# Side-chain swaps in a minibinder for an 8-oxo-dGTP diphosphatase

The target, an 8-oxo-dGTP diphosphatase from Lachnospiraceae: MEMVEVINKERVPVGRIVERDTQLNNGEYHLIVHAWIKDYKSNYLISRRAENKSFGGMWECTGGGVIFGETSIEAAVRETKEEVGLLLKPENGRFLTSYFFEDIHAICDVWLFHQEVELNNLVLQENETSSVKLVSLDVLIDMYNNGEFLSFYDFAKLLRLTDF

The starting design, a 74-residue minibinder: MKVNLEKLSLEELIEYFKENTPLELKYFVKKDEDGNDLYNIIIDEGKDGTMLLIEGSKEKVRKAFLRYVEKVLS

Structure prediction before any mutation:
């Protein structure tokens, strides 16, 4: 049973630690994370949601909730290891921005990790995903336009700002 | 459709895919942390460096790969 810390819009704890999925009051949030993972060929790692989950079969970036006692970068590392078996190095992480997802009472920290990804070394979490892809940004945009990639923000604009 | 893909084993489905597409496929089995077989298919989709990994138990991989094959050949 995962516990989350409730924060306000200024990211200040409000003194409540609740079970994940507890309904929050207006002005209350929990922290979630997205971990974008770019390899040295400028391809992004994405994973396919299990068919039996909400939005099943759609592709998404790695992410999840921040549990009580960890930072958002620690959660990004933990979630990525759990979901796809890839060990992210925190020193390769770059904070990009945060989004407010008001409908789910979430503040989403968005991280970018730039490191090697070897598909044959990954271990996918059995009940969460069956497949992952390494795709260029152009392919990812095509997937989004075709209704295959799940995104709640303009990922293309965000990621292009990080090109060198 | 002449072949009922749903009735093929994973290995038969892999052979069918190789015969009916120009795409490169690597198939291998490794062990998970508990010592169970972990089935892997890696596909080079050809464009823009896109690489696909399908991984899991044998039946999970067979079902996911079947769906992929049906999409590719449709």
């Amino acid at each position: 049973m995962e516990m989350v810390e409730v924060i306000n819009k200024e990211r200040v704890p409000v003194g409540r630690i609740v079970e994940r999925d507890t309904q929050l009051n207006n002005g209350e949030y929990h922290l979630i994370v997205h971990a974008w993972i770019k390899d040295y060929k400028s391809n992004y790692l994405i994973s396919r949601r299990a068919e039996n989950k909400s939005f099943g079969g759609m592709w998404e970036c790695t992410g999840g909730g921040v549990i009580f006692g960890e930072t958002s970068i620690e959660a990004a590392v933990r979630e990525t290891k759990e979901e796809v078996g890839l060990l992210l190095k925190p020193e390769n992480g770059r904070f990009l921005t945060s989004y407010f997802f008001e409908d789910i009472h979430a503040i989403c920290d968005v991280w970018l990790f730039h490191q090697e990804v070897e598909l044959n070394n990954l271990v996918l979490q059995e009940n969460e995903t069956s497949s992952v892809k390494l795709v260029s940004l152009d392919v990812l945009i095509d997937m989004y336009n075709n209704g295959e990639f799940l995104s709640f923000y303009d990922f293309a604009k965000l990621l292009r700002l990080t090109d060198f | 459709m002449k072949v009922n893909l749903e009735k093929l084993s994973l290995e038969e489905l892999i052979e069918y895919f190789k015969e009916n597409t120009p795409l490169e496929l690597k198939y291998f089995v490794k062990k998970d942390e508990d010592g169970n077989d972990l089935y892997n298919i890696i596909i080079d989709e050809g464009k823009d460096g896109t690489m696909l990994l399908i991984e899991g138990s044998k039946e999970k991989v067979r079902k996911a790969f079947l769906r992929y094959v049906e999409k590719v050949l449709s």

The site centered on target residues Leu119 to Val139, a stretch of strand, loop and short helices. The binder's third strand paired with target Ser130, Val132 and Leu134 through backbone hydrogen bonds, while its second helix reached target Arg48, Glu51 and Glu126.

All structures here were computed, and every gain or loss reflects a prediction about the interface, with no affinity measured. Each variant was built on the template, the best design up to that point, and compared with it.

## L52F/I54K

Both swaps fell in the binder's third strand, where Leu52 packed against target Trp59 and Lys133, and Ile54 grazed target Ser130 and Ser131. The variant scored far below the template and had no reliable docked structure. Extra bulk or a new charge may have disturbed the strand pairing, but the two effects could not be separated.

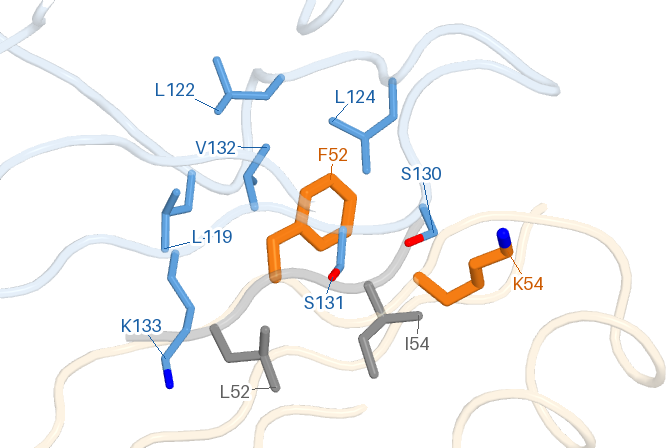
L52F/I54K near target Ser130, Ser131 and Lys133, with old side chains in gray, new ones in orange and target residues in blue. Dashes in these pictures mark polar contacts in a single prediction; the text counts only contacts that most of the models share.

## T50L/L52D

Binder Thr50, in the loop before that strand, brushed target Leu134, Val135 and Val139, while Leu52 rested on target Trp59 and Lys133. The result was a large predicted loss, with no trustworthy placement. Aspartate might have seemed a match for the target lysine, but it probably could not replace leucine's nonpolar packing. The swap at 50 may also have contributed.

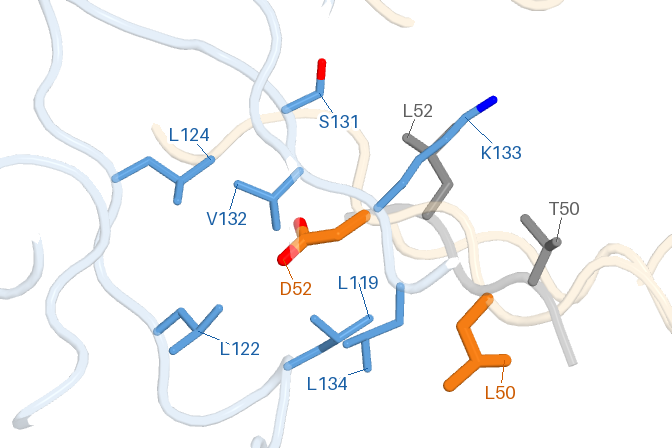
T50L/L52D laid onto the earlier design's pose, near target Val132, Lys133 and Leu134.

## D48P/R67Y

The binder's loop residue Asp48 packed on target Val139. Arg67, in its second helix, formed a salt bridge with target Glu51 but also sat close to the like-charged target Arg48. The pair was predicted to be deleterious. Pro48 only skimmed target Ser136 and Val139, and Tyr67 leaned on target Arg48. The lost salt bridge or a stiffer loop could have been responsible.

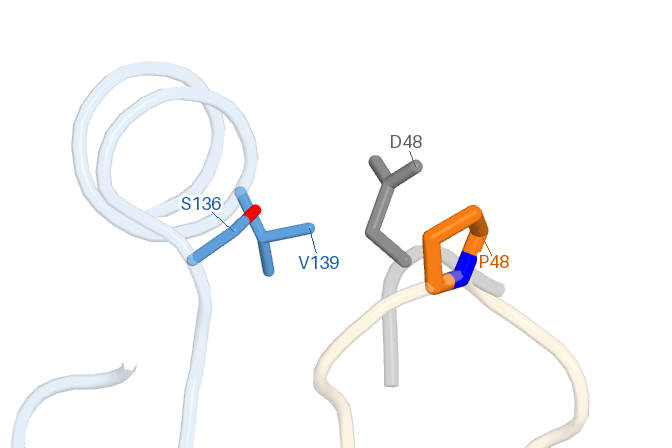
D48P beside target Ser136 and Val139.

## M51K/K60E

Binder Met51 paired its backbone with target Leu134. Lys60, in the second helix, made a salt bridge with target Glu126 and hydrogen-bonded to the backbone of target Glu126 and Thr129. A large predicted loss followed, and the binder's position became uncertain. Glu60 would have faced an acid and been unable to donate those hydrogen bonds, a plausible cause, though M51K was not tested alone.

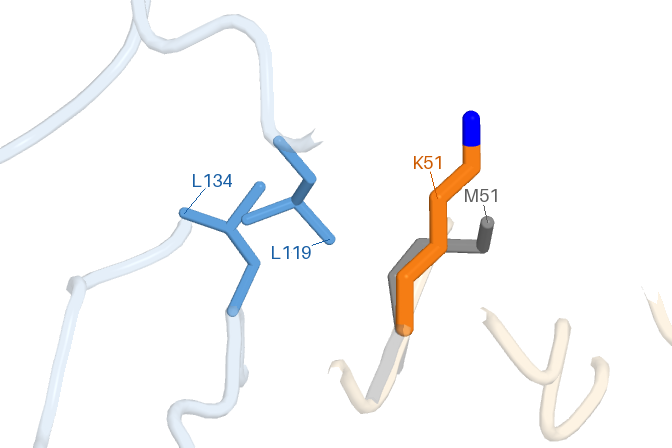
M51K near target Leu119 and Leu134.

## F28N/D48L

Phe28, in the binder's first strand, lay against target Asn120, and binder Asp48 against target Val139. This variant scored far below the template, yielding no dependable complex. Removing the aromatic ring may have cost packing, and leucine may have suited the loop poorly.

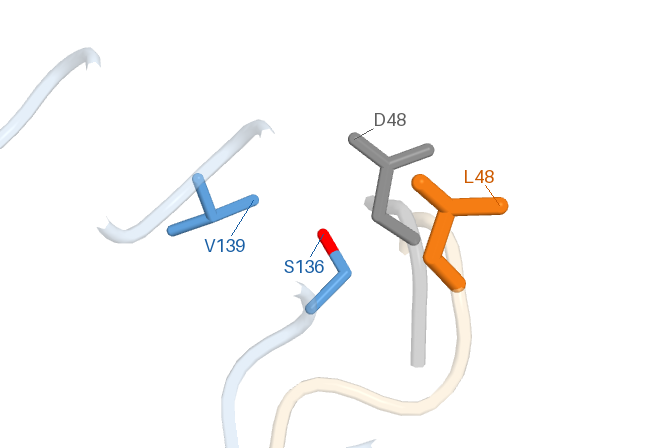
D48L beside target Ser136 and Val139.

## I54Y

In the pairing strand, binder Ile54 had only glancing contact with target Ser130 and Ser131. Tyrosine here brought a predicted loss. Tyr54 did pack on target Ser131, but neighboring binder Leu53 lost its contact with target Leu119. The larger ring seemed to buy a surface contact at the expense of hydrophobic packing next door.

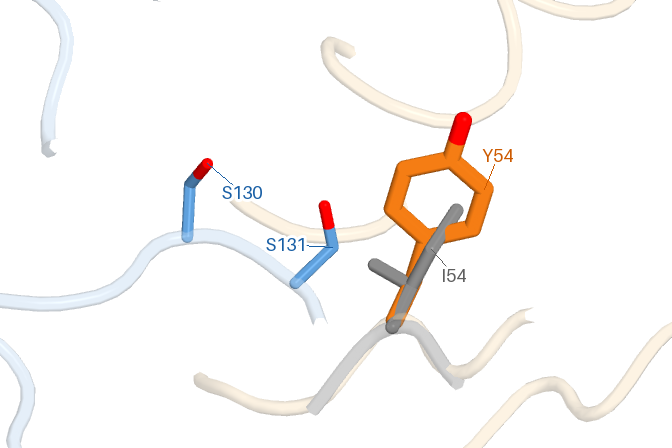
I54Y next to target Ser130 and Ser131.

## K30Y/D48E

From the first strand, binder Lys30 donated hydrogen bonds to the backbone of target Asn120 and Leu122. Binder Asp48 touched target Val139. The swaps were predicted to be strongly deleterious, and no convincing binding mode emerged. Lysine's flexible, charged tip suits exposed carbonyls, and a rigid tyrosine may have missed them. The longer acid at 48 could not be ruled out.

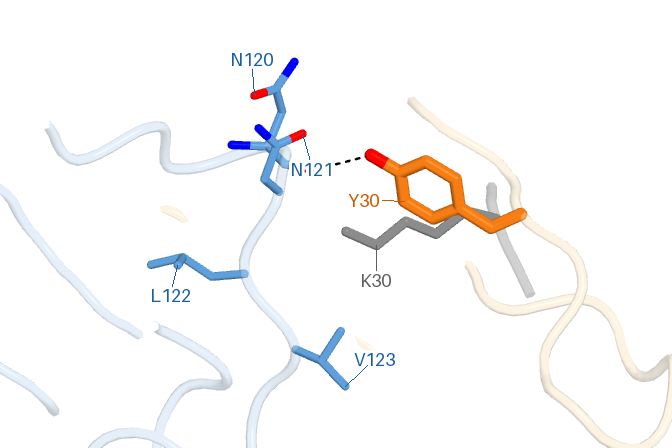
K30Y alongside target Asn120, Asn121, Leu122 and Val123.

## E55L

Binder Glu55, in the third strand, packed on target Val123 and Leu124, hydrogen-bonded to the backbone of that leucine, and paired its own backbone with target Ser130. Leucine alone produced a large predicted loss, leaving no credible docked model. Despite the greasy neighbors, this position appeared to need a polar group that could bond to the target's backbone.

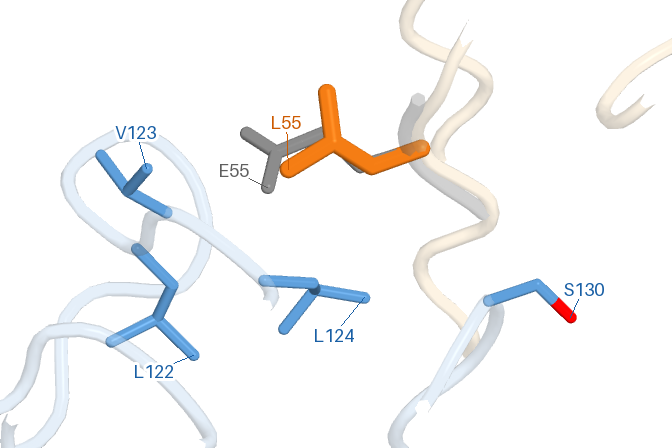
E55L among target Leu122, Val123, Leu124 and Ser130.

## R67E

Binder Arg67 sat between opposite charges, attracted to target Glu51 and repelled by target Arg48. Reversing its charge gave a predicted gain, and the variant became the template. Glu67 formed a salt bridge with target Arg48 while lying close to target Glu51. One attraction and one repulsion remained, so the contacts alone did not explain the gain. Perhaps the target arginine was the better-placed partner.

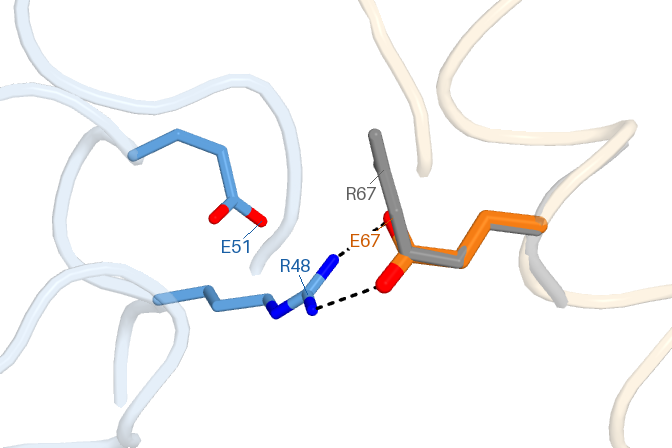
R67E with target Arg48 and Glu51.

## L53F/K60T

Binder Leu53 nestled among target Leu119, Leu122, Leu124 and Val132, and paired its backbone with that valine. Binder Lys60 held the target loop around Glu126. The variant fell far below the new template, with no reliable pose. Phenylalanine may have overfilled the hydrophobic cluster, and threonine was probably too short to reach the loop.

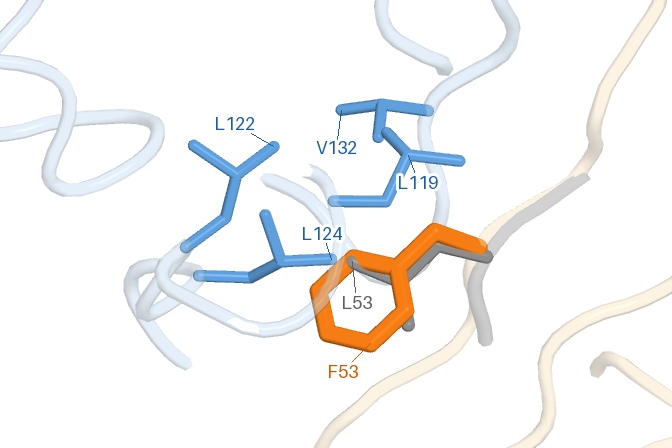
L53F amid target Leu119, Leu122, Leu124 and Val132.

## T50I/L53Y

Binder Thr50 lightly touched target Lys133, Leu134, Val135 and Val139, while Leu53 filled the same hydrophobic cluster. These swaps were predicted to be highly deleterious, and the binder could not be placed with confidence. A second aromatic at 53 fitted the idea of limited room, although both had been tested alongside another swap.

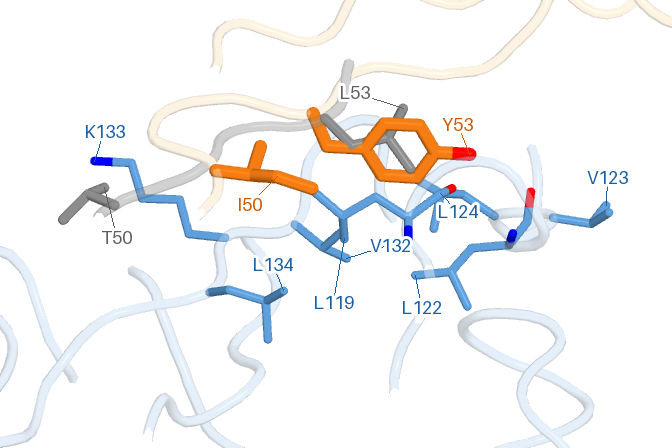
T50I/L53Y laid onto the earlier design's pose, near target Leu119, Leu124, Val132 and Leu134.

## T50S/K71R

Both swaps were conservative: binder Thr50 sat at the interface's edge, and Lys71, in the second helix, made a salt bridge with target Glu148. The variant scored below the template. Ser50 kept faint contacts, but Arg71 gave up the bridge and lay near target Arg48, a likely repulsion. Binder Asp48 also lost a hydrogen bond it had been making to target Ser136.

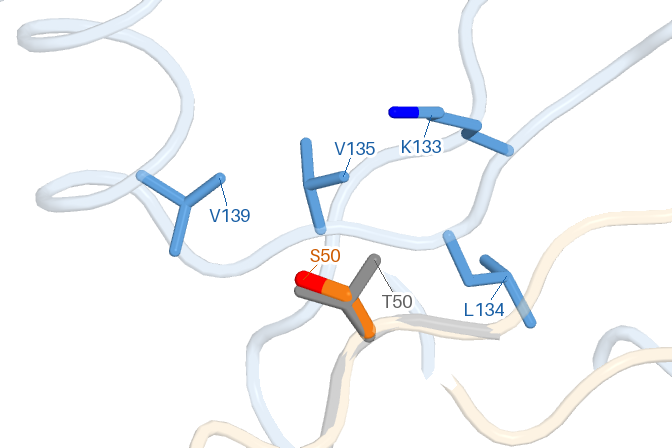
T50S near target Lys133, Leu134, Val135 and Val139.

## F28H/K47L

In this template, binder Phe28 only brushed target Asn120, and the loop residue Lys47 only brushed target Val139. Changing both led to a predicted loss. His28 kept the light touch, whereas Leu47 made no lasting contact. Binder Asp48 lost its bond to target Ser136, and binder Glu55 its packing on target Val123, suggesting that peripheral swaps had altered how the binder sat.

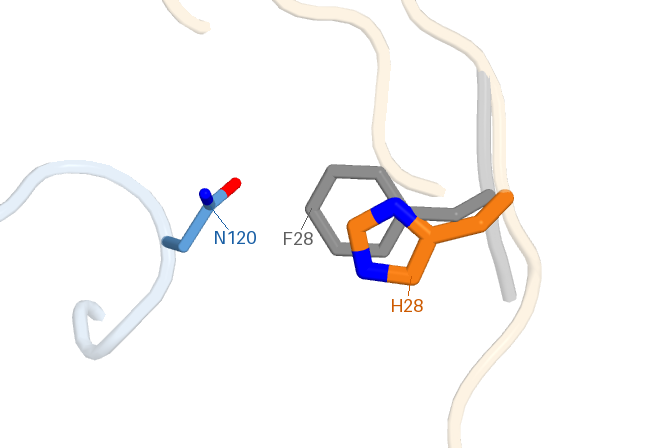
F28H beside target Asn120.

## K26E/E55N

Lys26, in the binder's first strand, had no persistent target contact. Binder Glu55 engaged target Val123, Leu124 and Ser130. Together the swaps were predicted to be beneficial, and both entered the template.

Glu26 also stayed clear of the target, while Asn55 hydrogen-bonded to the backbone of target Leu122 and Leu124. An amide can both donate and accept hydrogen bonds, which may have suited this loop, though the swap was not isolated. The pose shifted too: binder Thr50 gained contacts with target Leu119 and Leu134, and binder Met51 with target Trp59. The bonds from binder Lys30 to target Leu122 and binder Asp48 to target Ser136 disappeared.

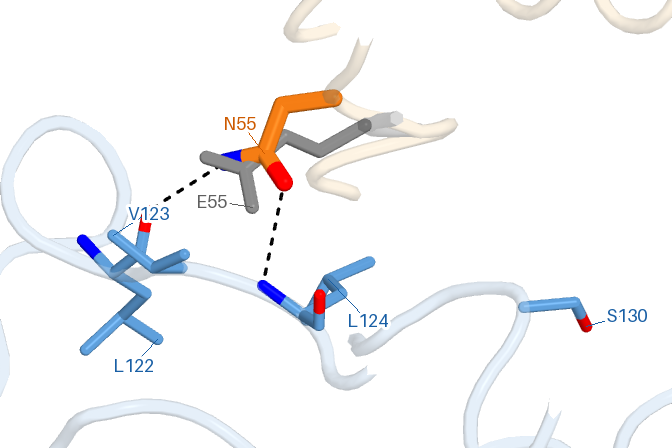
E55N among target Leu122, Val123, Leu124 and Ser130.

## A64N/L73F

Neither Ala64 nor Leu73, both in the binder's second helix, was in steady contact with the target. The variant scored above the template and replaced it. Asn64 reached target Ser130, while Phe73 remained off the interface.

The binder shifted again, trading the recent contacts of its Thr50 and Met51 for restored hydrogen bonds, from binder Met51 to target Leu134 and binder Asp48 to target Ser136. Asparagine's extra reach may have helped, but so might an indirect effect of Phe73.

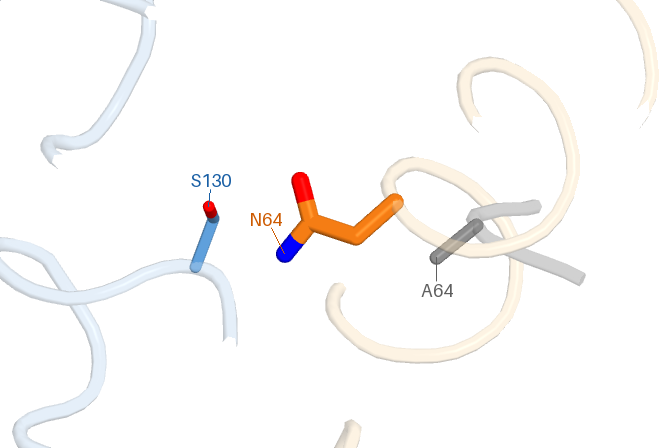
A64N next to target Ser130.

## M51P/E67R

Binder Met51 paired its backbone with target Leu134, and binder Glu67 bridged to target Arg48. The outcome was a predicted loss. Pro51 kept a backbone bond and packed on target Leu119 and Leu134, but Arg67 found no steady partner, and binder Leu53 lost contact with target Leu122. This agreed with the earlier preference for glutamate at 67, although proline may also have strained the strand.

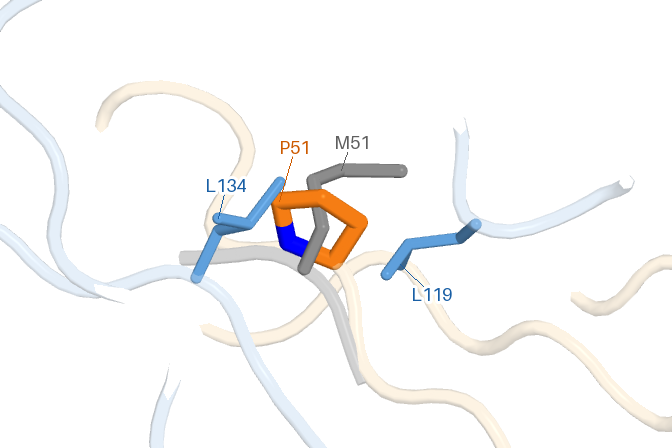
M51P near target Leu119 and Leu134.

## F28L

Binder Phe28 was packed on target Asn120 in this template. With leucine in its place, the design scored far lower. Leu28 scarcely reached the asparagine. Binder Leu53 gained a backbone bond to target Ser131 but lost packing on target Leu124, and binder Asp48 lost its bond to target Ser136. The phenyl ring may have helped seat the whole sheet, mattering more than its modest contact suggested.

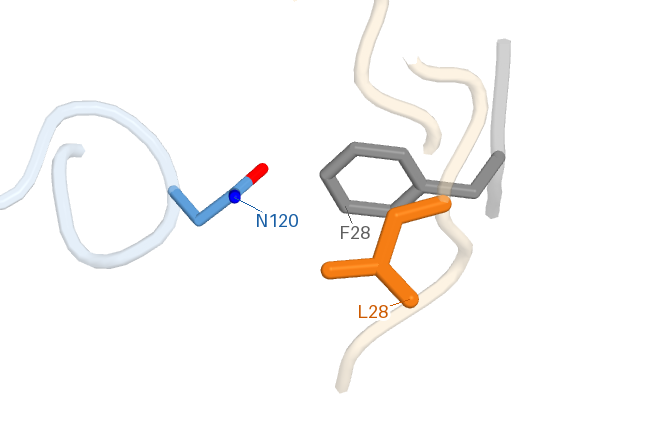
F28L beside target Asn120.

## L53I/N55A

Binder Leu53 occupied the hydrophobic cluster, and binder Asn55 bonded to the backbone of target Leu122 and Leu124. The pair caused a large predicted loss. Ile53 retained target Leu119 and Val132 but no longer packed on target Leu122 or Leu124. Ala55 touched target Leu124 without the hydrogen bonds. Contacts gained by binder Lys30, Met51 and Lys60 apparently could not offset a weaker hold on this loop.

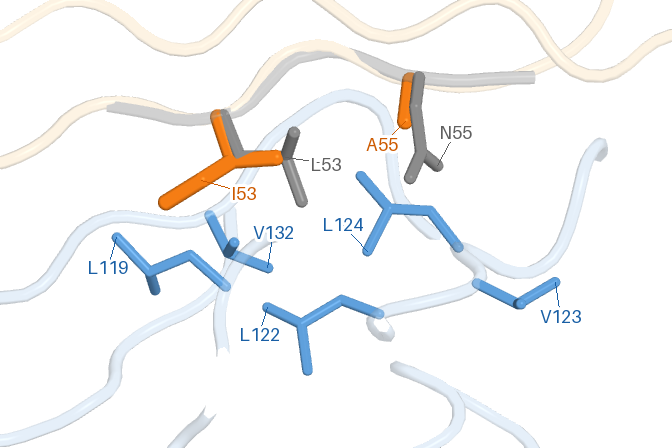
L53I/N55A among target Leu119, Leu122, Val123, Leu124 and Val132.

## What this target wants from a binder

The best design carried K26E/E55N/A64N/R67E/L73F. It scored far above the starting design, and its interface was predicted with confidence.

Its sequence: MKVNLEKLSLEELIEYFKENTPLELEYFVKKDEDGNDLYNIIIDEGKDGTMLLINGSKEKVRKNFLEYVEKVFS

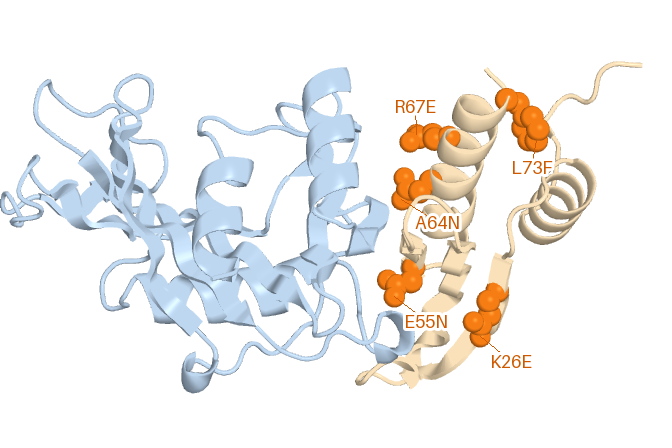
The final complex, with the target in pale blue, the binder in pale orange and side chains that differ from the start as orange spheres.

The predictions favored a binder strand paired with target Val132 and Leu134. On it, they favored leucine at 53 for the cluster of target Leu119, Leu122, Leu124 and Val132, leucine at 52 against target Trp59 and Lys133, and a polar residue at 55, with asparagine bonding to the target loop's backbone.

Around that core, the best design kept phenylalanine at 28 against target Asn120, lysines at 30 and 60 for the target's backbone, and aspartate at 48 by target Ser136. It added glutamate at 67 opposite target Arg48 and asparagine at 64 against target Ser130.

Single swaps gave the clearest evidence: the predictions preferred glutamate to arginine at 67 and argued against leucine at 28 or 55 and tyrosine at 54. Paired swaps suggested, less firmly, avoiding aromatics or isoleucine at 53, an aromatic or acid at 52, and any loss of the lysines at 30 and 60.